The target is a DUF427 family protein from Halomonas: MKKPTSKRLPMANYTTPRINLHPHTRRVQIYHRDTLLADTSDVIELREKDYPQRQYLPRSDVDMSKPTTSTAVTHCPDKGDSTYYSLPDLLDIAWSYDHPIDEMSAIAGRLAFDSNKMTELVE

The starting binder is a 69-residue minibinder: RKYKSRFNVDSSVKNLSPELREKFVEKLKERLKDVDKVYVDEDGNVYTDKAGDEAALLDLIREVLKEIQ

The two are predicted to dock like this:
Amino acid sequence: MKKPTSKRLPMANYTTPRINLHPHTRRVQIYHRDTLLADTSDVIELREKDYPQRQYLPRSDVDMSKPTTSTAVTHCPDKGDSTYYSLPDLLDIAWSYDHPIDEMSAIAGRLAFDSNKMTELVE
Amino acid sequence: RKYKSRFNVDSSVKNLSPELREKFVEKLKERLKDVDKVYVDEDGNVYTDKAGDEAALLDLIREVLKEIQ
Repeated sequence: MKKPTSKRLPMANYTTPRINLHPHTRRVQIYHRDTLLADTSDVIELREKDYPQRQYLPRSDVDMSKPTTSTAVTHCPDKGDSTYYSLPDLLDIAWSYDHPIDEMSAIAGRLAFDSNKMTELVE
Repeated sequence: RKYKSRFNVDSSVKNLSPELREKFVEKLKERLKDVDKVYVDEDGNVYTDKAGDEAALLDLIREVLKEIQ
């Protein structure tokens, strides 16, 4: 298998003491009611002990015309600073780490969605 | 030593009265597990020594804000 010649190597199964990143190709779809917001088979599943698994989707596979940036921001020492996104009727339904720590570089710019607020289908 | 996690929710935390801010800190510490410290600065940033899923922790902070008011 040929690896890219870019400055960044493909990153798989990154771990910190608390977090594991697992790339997968199962299809993930995100809906708000009947509206499809995202559909991809290029997914990174973030596993964090005692918390829900999160599906990090490429920004290019998300309909970015629907969400808007929220005012909320957070910092996690094991991931970095996150930006949050909202829909007109739902606050903070998604987030992204656009400049994560090096260990989390595989999820840089990807969006994850709150599965309690959105319909998340994973195949 | 610095707090590990920071949450800038919105102006509602900044606008808490000193009494409500104390209630907020006490209640948040009760709801968080394995937490020694919770602090709120002048700008309304919430700090904790708990690391975890930021969206889940943000939701918990919002629940506590609702409960104390």

At the site, the binder's first strand pairs with the backbone of target V73 and H75. A binder loop meets target E48, Y51 and R54, and the third helix runs past target K79, Y84 and W95 toward D92 and K117.

Every structure here, like every gain or loss in binding, comes from computation rather than measurement. Each variant is made from, and compared with, the best design so far, called the template.

## Variant 1: G52A

Here's the deal with G52A: it is predicted to bind worse. The loop glycine only brushes target residues such as E48 and Y51. Alanine packs against Y51, but binder N8 stops packing against target V73, suggesting that even a methyl group shifts the fit. The template keeps glycine.

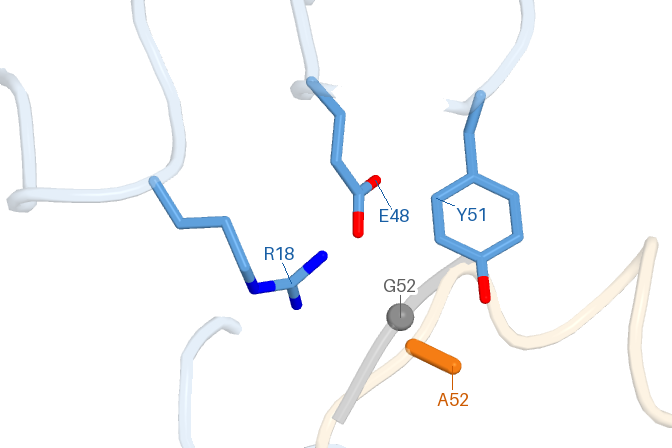
G52A beside target R18, E48 and Y51, with the old residue gray, the new one orange and target residues blue. Dashes in these pictures mark polar contacts in a single prediction; only those that persist from model to model count as bonds in the text.

## Variant 2: S5T

Should the binder carry S5T, its predicted affinity rises. Both residues merely graze target H75 and P77, so contacts do not explain the gain. Threonine's branched side chain generally favors strands and may steady this one. S5T enters the template.

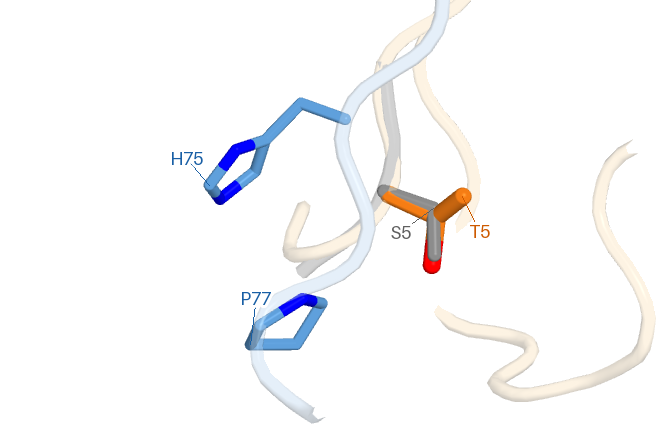
S5T beside target H75 and P77.

## Variant 3: N8S and L58F

The outcome of N8S with L58F is a greatly destabilized modelled complex. In the template, strand residue N8 pairs with target V73, and helix residue L58 rests against target Y84. The variant cannot be placed reliably. Phenylalanine may be too bulky, but neither mutation is tested alone, and both are dropped.

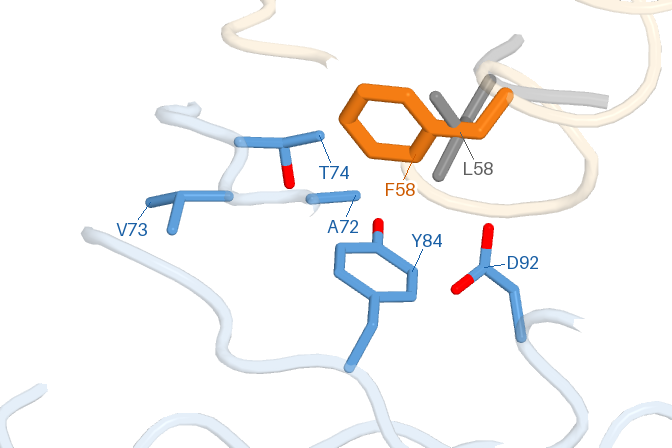
L58F laid onto the template's pose, near target A72, T74 and Y84.

## Variant 4: D53R and L58M

A note on D53R with L58M: predicted binding goes far down. Loop residue D53 forms a salt bridge with target R54, which arginine would plausibly repel, while methionine changes the shape offered to target Y84. With no dependable pose, the cause stays uncertain. The template stands.

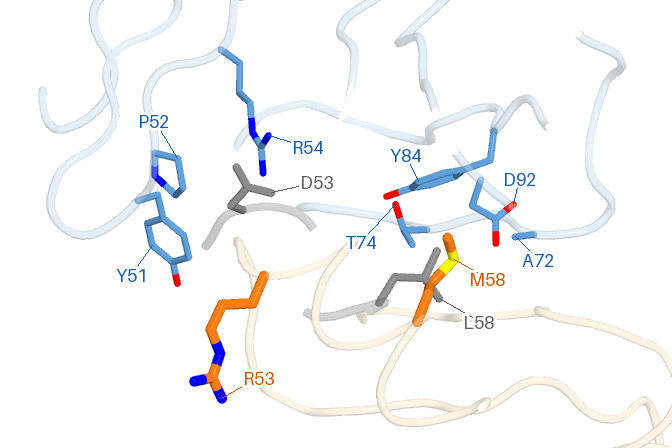
D53R and L58M with target Y51, R54, A72 and Y84.

## Variant 5: F7T and L58E

Here's the story with F7T and L58E: the variant is expected to bind far worse. It loses the ring lying against target T74 and puts a charge where leucine meets target Y84. Either could spoil nonpolar packing, though no trustworthy pose shows how. Neither is kept.

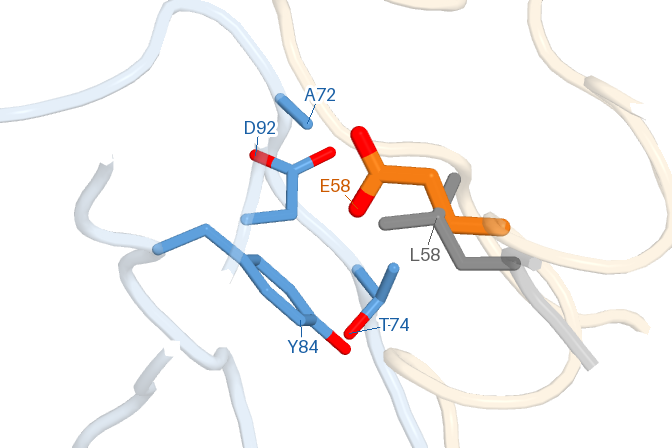
L58E laid onto the template's pose, near target A72, T74, Y84 and D92.

## Variant 6: R6K

Should the binder carry R6K, its computed affinity falls sharply. Lysine keeps the strand's backbone hydrogen bond to target H75 but loses arginine's packing on that residue and its salt bridge to target D81. Positive charge alone seems insufficient without arginine's reach and flat tip. R6 stays.

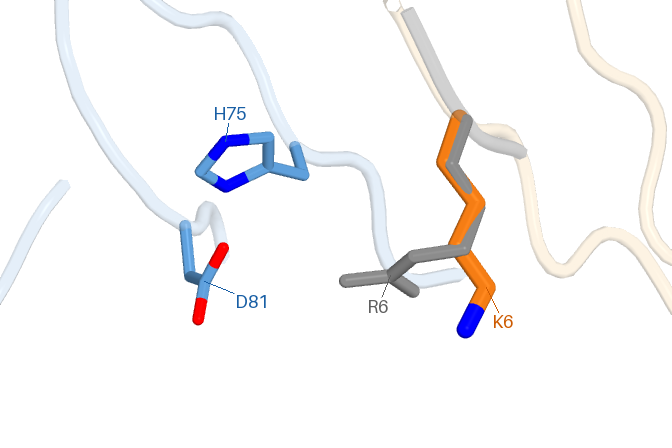
R6K beside target H75 and D81.

## Variant 7: D53N and L57K

The outcome of D53N with L57K is a much more stable predicted complex. Asparagine trades the salt bridge with target R54 for a hydrogen bond and keeps the backbone bond to target E48, while removing a negative charge beside that glutamate. On the helix, lysine hydrogen-bonds to target Y51, which leucine hardly reached. Binder D34 also settles against Y51, although binder E54 loses its contacts with target T74 and Y97. Less repulsion, the new bonding or both may account for the gain. Both mutations enter the template.

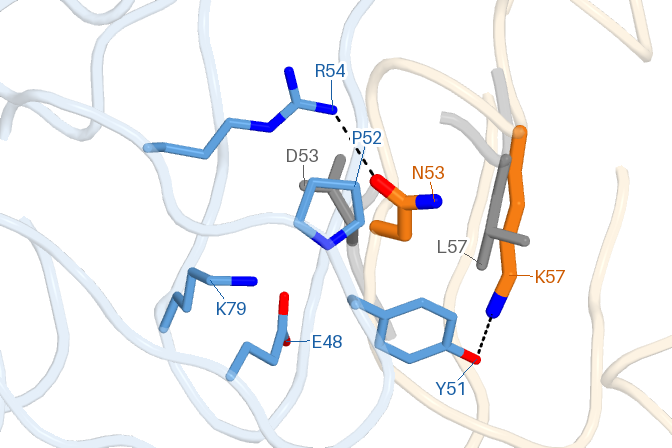
D53N and L57K with target E48, Y51 and R54.

## Variant 8: L58R

A note on L58R: modelled binding drops steeply. Leucine nestles against target A72, Y84 and D92, whereas arginine finds no lasting contact, and binder V9 loses its backbone bond to target T71. This patch seems to suit a compact nonpolar side chain. The template keeps leucine.

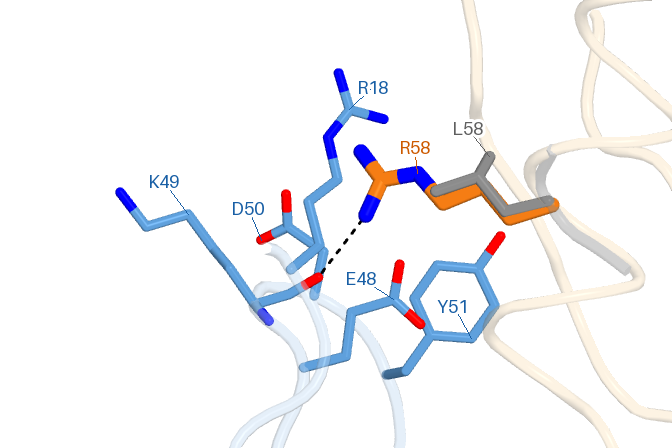
L58R with the template binder laid onto the new pose, near target R18, E48 and Y51.

## Variant 9: V9L and N53F

Here's how V9L with N53F fares: it is predicted to bind far worse. Position 9 loses its backbone bond to target T71. Phenylalanine gives up asparagine's contacts with target E48, Y51 and R54 and lies against target T74 instead. Losing these polar links probably matters, but the mutations' effects cannot be separated. Both are dropped.

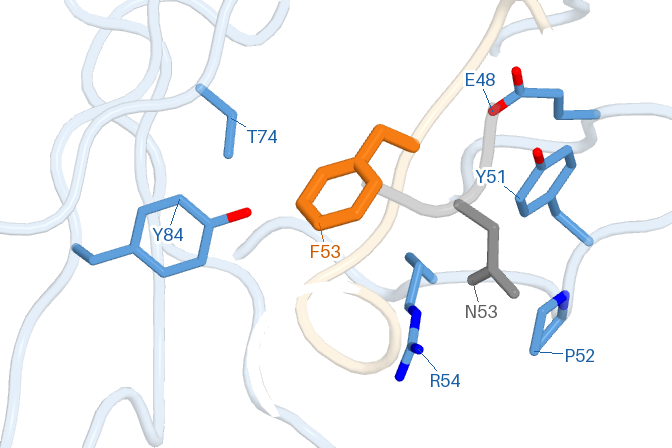
N53F with target E48, Y51, R54 and T74.

## Variant 10: G52R

Should the binder carry G52R, its expected affinity falls a long way. Arginine gains packing and a backbone hydrogen bond with target Y51, yet binder D34 leaves that tyrosine and binder N53 loses its bond to target E48. The new contacts apparently come at their neighbors' expense. Glycine stays.

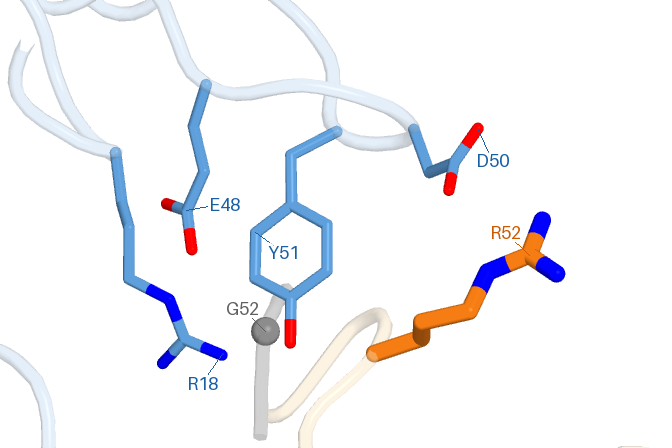
G52R beside target R18, E48, D50 and Y51.

## Variant 11: F7S

The outcome of F7S is a strongly destabilized computed complex. Phenylalanine packs against target T74, which the small, polar serine only skims. Binder contacts with target P77, Y51 and E48 also rearrange, so the ring may help seat the whole binder. The template keeps F7.

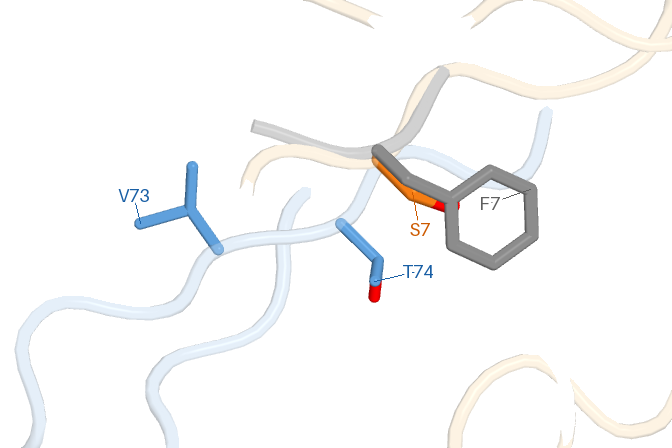
F7S beside target V73 and T74.

## Variant 12: Y3F and D10T

A note on Y3F with D10T: predicted binding goes down sharply. Position 3 has no stable target contact either way, and position 10 loses only a glancing one with target T71, so direct contacts explain little. Backbone bonds from binder V9 to target T71 and binder N53 to target E48 disappear, suggesting an indirect effect. Neither mutation is kept.

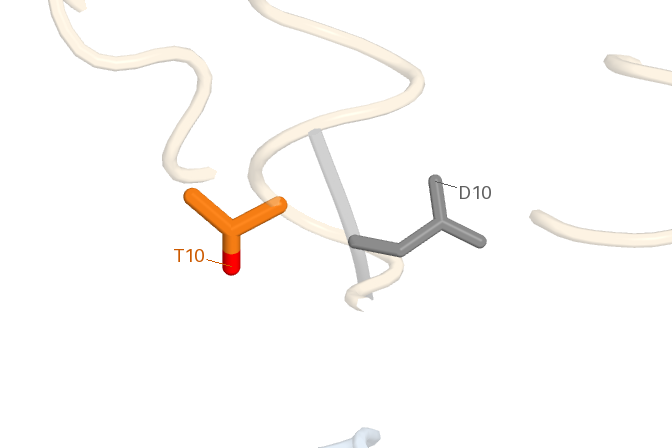
D10T with the template binder laid onto the new pose and no target residue near enough to draw.

## Variant 13: G52V

Here's the deal with G52V: it is modelled to bind far worse. Glycine sits lightly against target R18, E48 and Y51, while valine yields no reliable pose. Since alanine and arginine also lose, the loop probably needs glycine's small size or backbone freedom. The template stands.

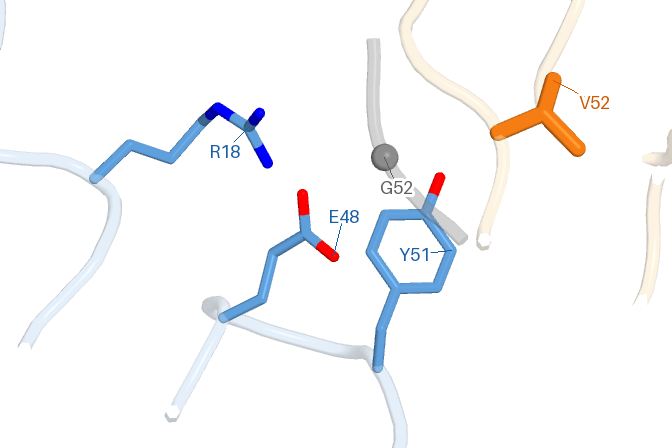
G52V laid onto the template's pose, near target R18, E48 and Y51.

## Variant 14: R1Q and N8Y

Should the binder carry R1Q and N8Y, its predicted affinity rises. Neither residue at position 1 holds onto the target, and tyrosine keeps asparagine's backbone pairing with target V73. Binder L58 adds packing against target T74. Tyrosine may favor the strand conformation, but the contacts do not show which mutation helps. Both enter the template.

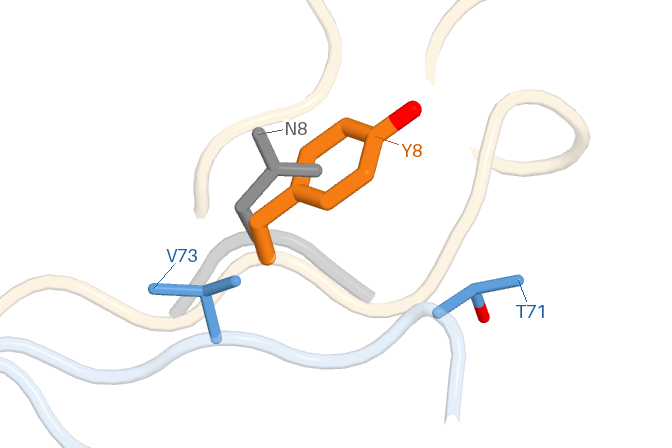
N8Y beside target T71 and V73.

## Variant 15: D34V

The outcome of D34V is a less stable modelled complex. The loop aspartate rests against target Y51, and valine loses that contact. Hydrogen bonds from binder K57 to target Y51 and binder N53 to target E48 also vanish, so aspartate may help organize this region. D34 stays.

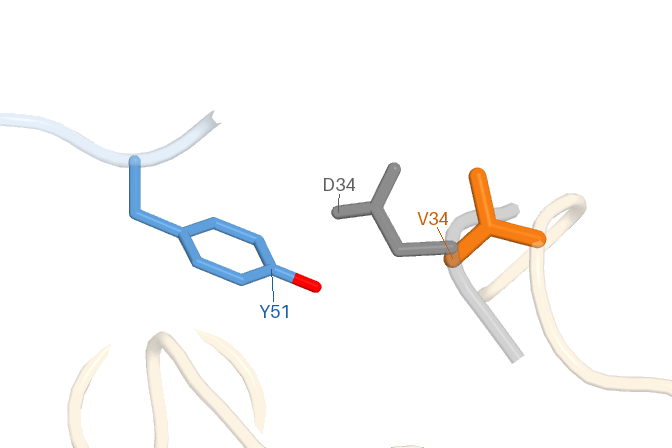
D34V with target Y51.

## Variant 16: Y8Q and E54Y

A note on Y8Q with E54Y: computed binding goes far down. Glutamine preserves the backbone pairing with target V73. On the helix, tyrosine still meets target C76 but loses glutamate's salt bridge to target K79. That loss is a plausible cause, though Y8Q may contribute. Both are dropped.

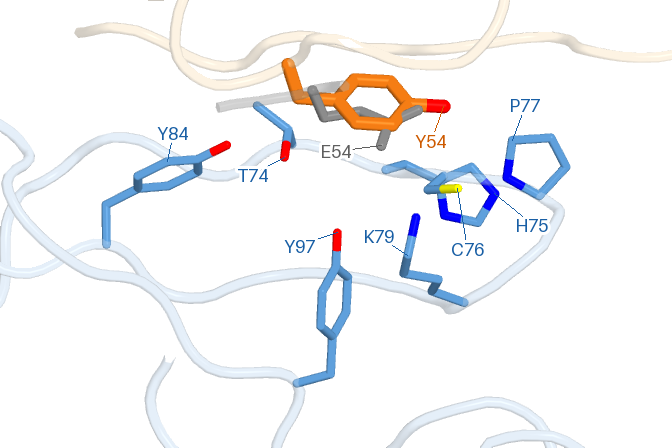
E54Y with target T74, C76, K79 and Y97.

## What this target wants

The best design carries R1Q, S5T, N8Y, D53N and L57K. It is predicted to bind far better than the starting binder, with a confidently modelled interface.

Its sequence is: QKYKTRFYVDSSVKNLSPELREKFVEKLKERLKDVDKVYVDEDGNVYTDKAGNEAAKLDLIREVLKEIQ

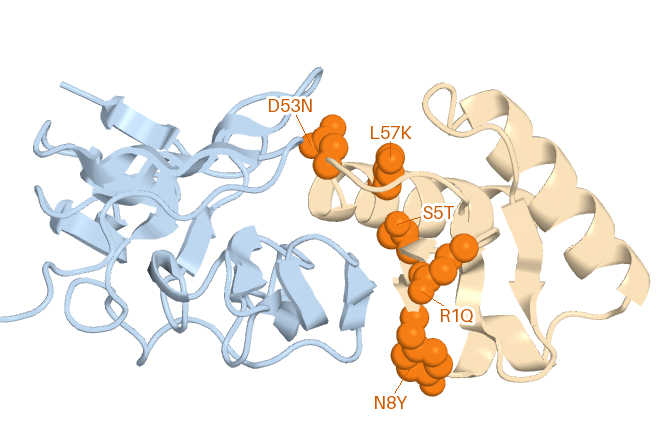
The final complex, with the target pale blue, the binder pale orange and side chains that differ from the start as orange spheres.

The predictions favor a binder strand paired with target V73 and H75, with arginine at position 6 reaching target D81 and phenylalanine at 7 covering target T74. Strand-friendly threonine is preferred at 5, while tyrosine at 8 is supported only alongside R1Q.

Around target Y51, they favor aspartate at binder position 34, glycine at 52, and the combination of neutral, hydrogen-bonding asparagine at 53 with lysine at 57. Along the helix, the favored design sets glutamate at 54 against target K79 and leucine at 58 against target A72, T74 and Y84. Binder D59 and R62 form salt bridges with target K117 and D92, respectively, though no variant tests them.

The predictions argue against adding a side chain at 52, swapping R6 for lysine, or making position 7 small and polar. Every variant replacing L58 also fares much worse, although only arginine is tested alone.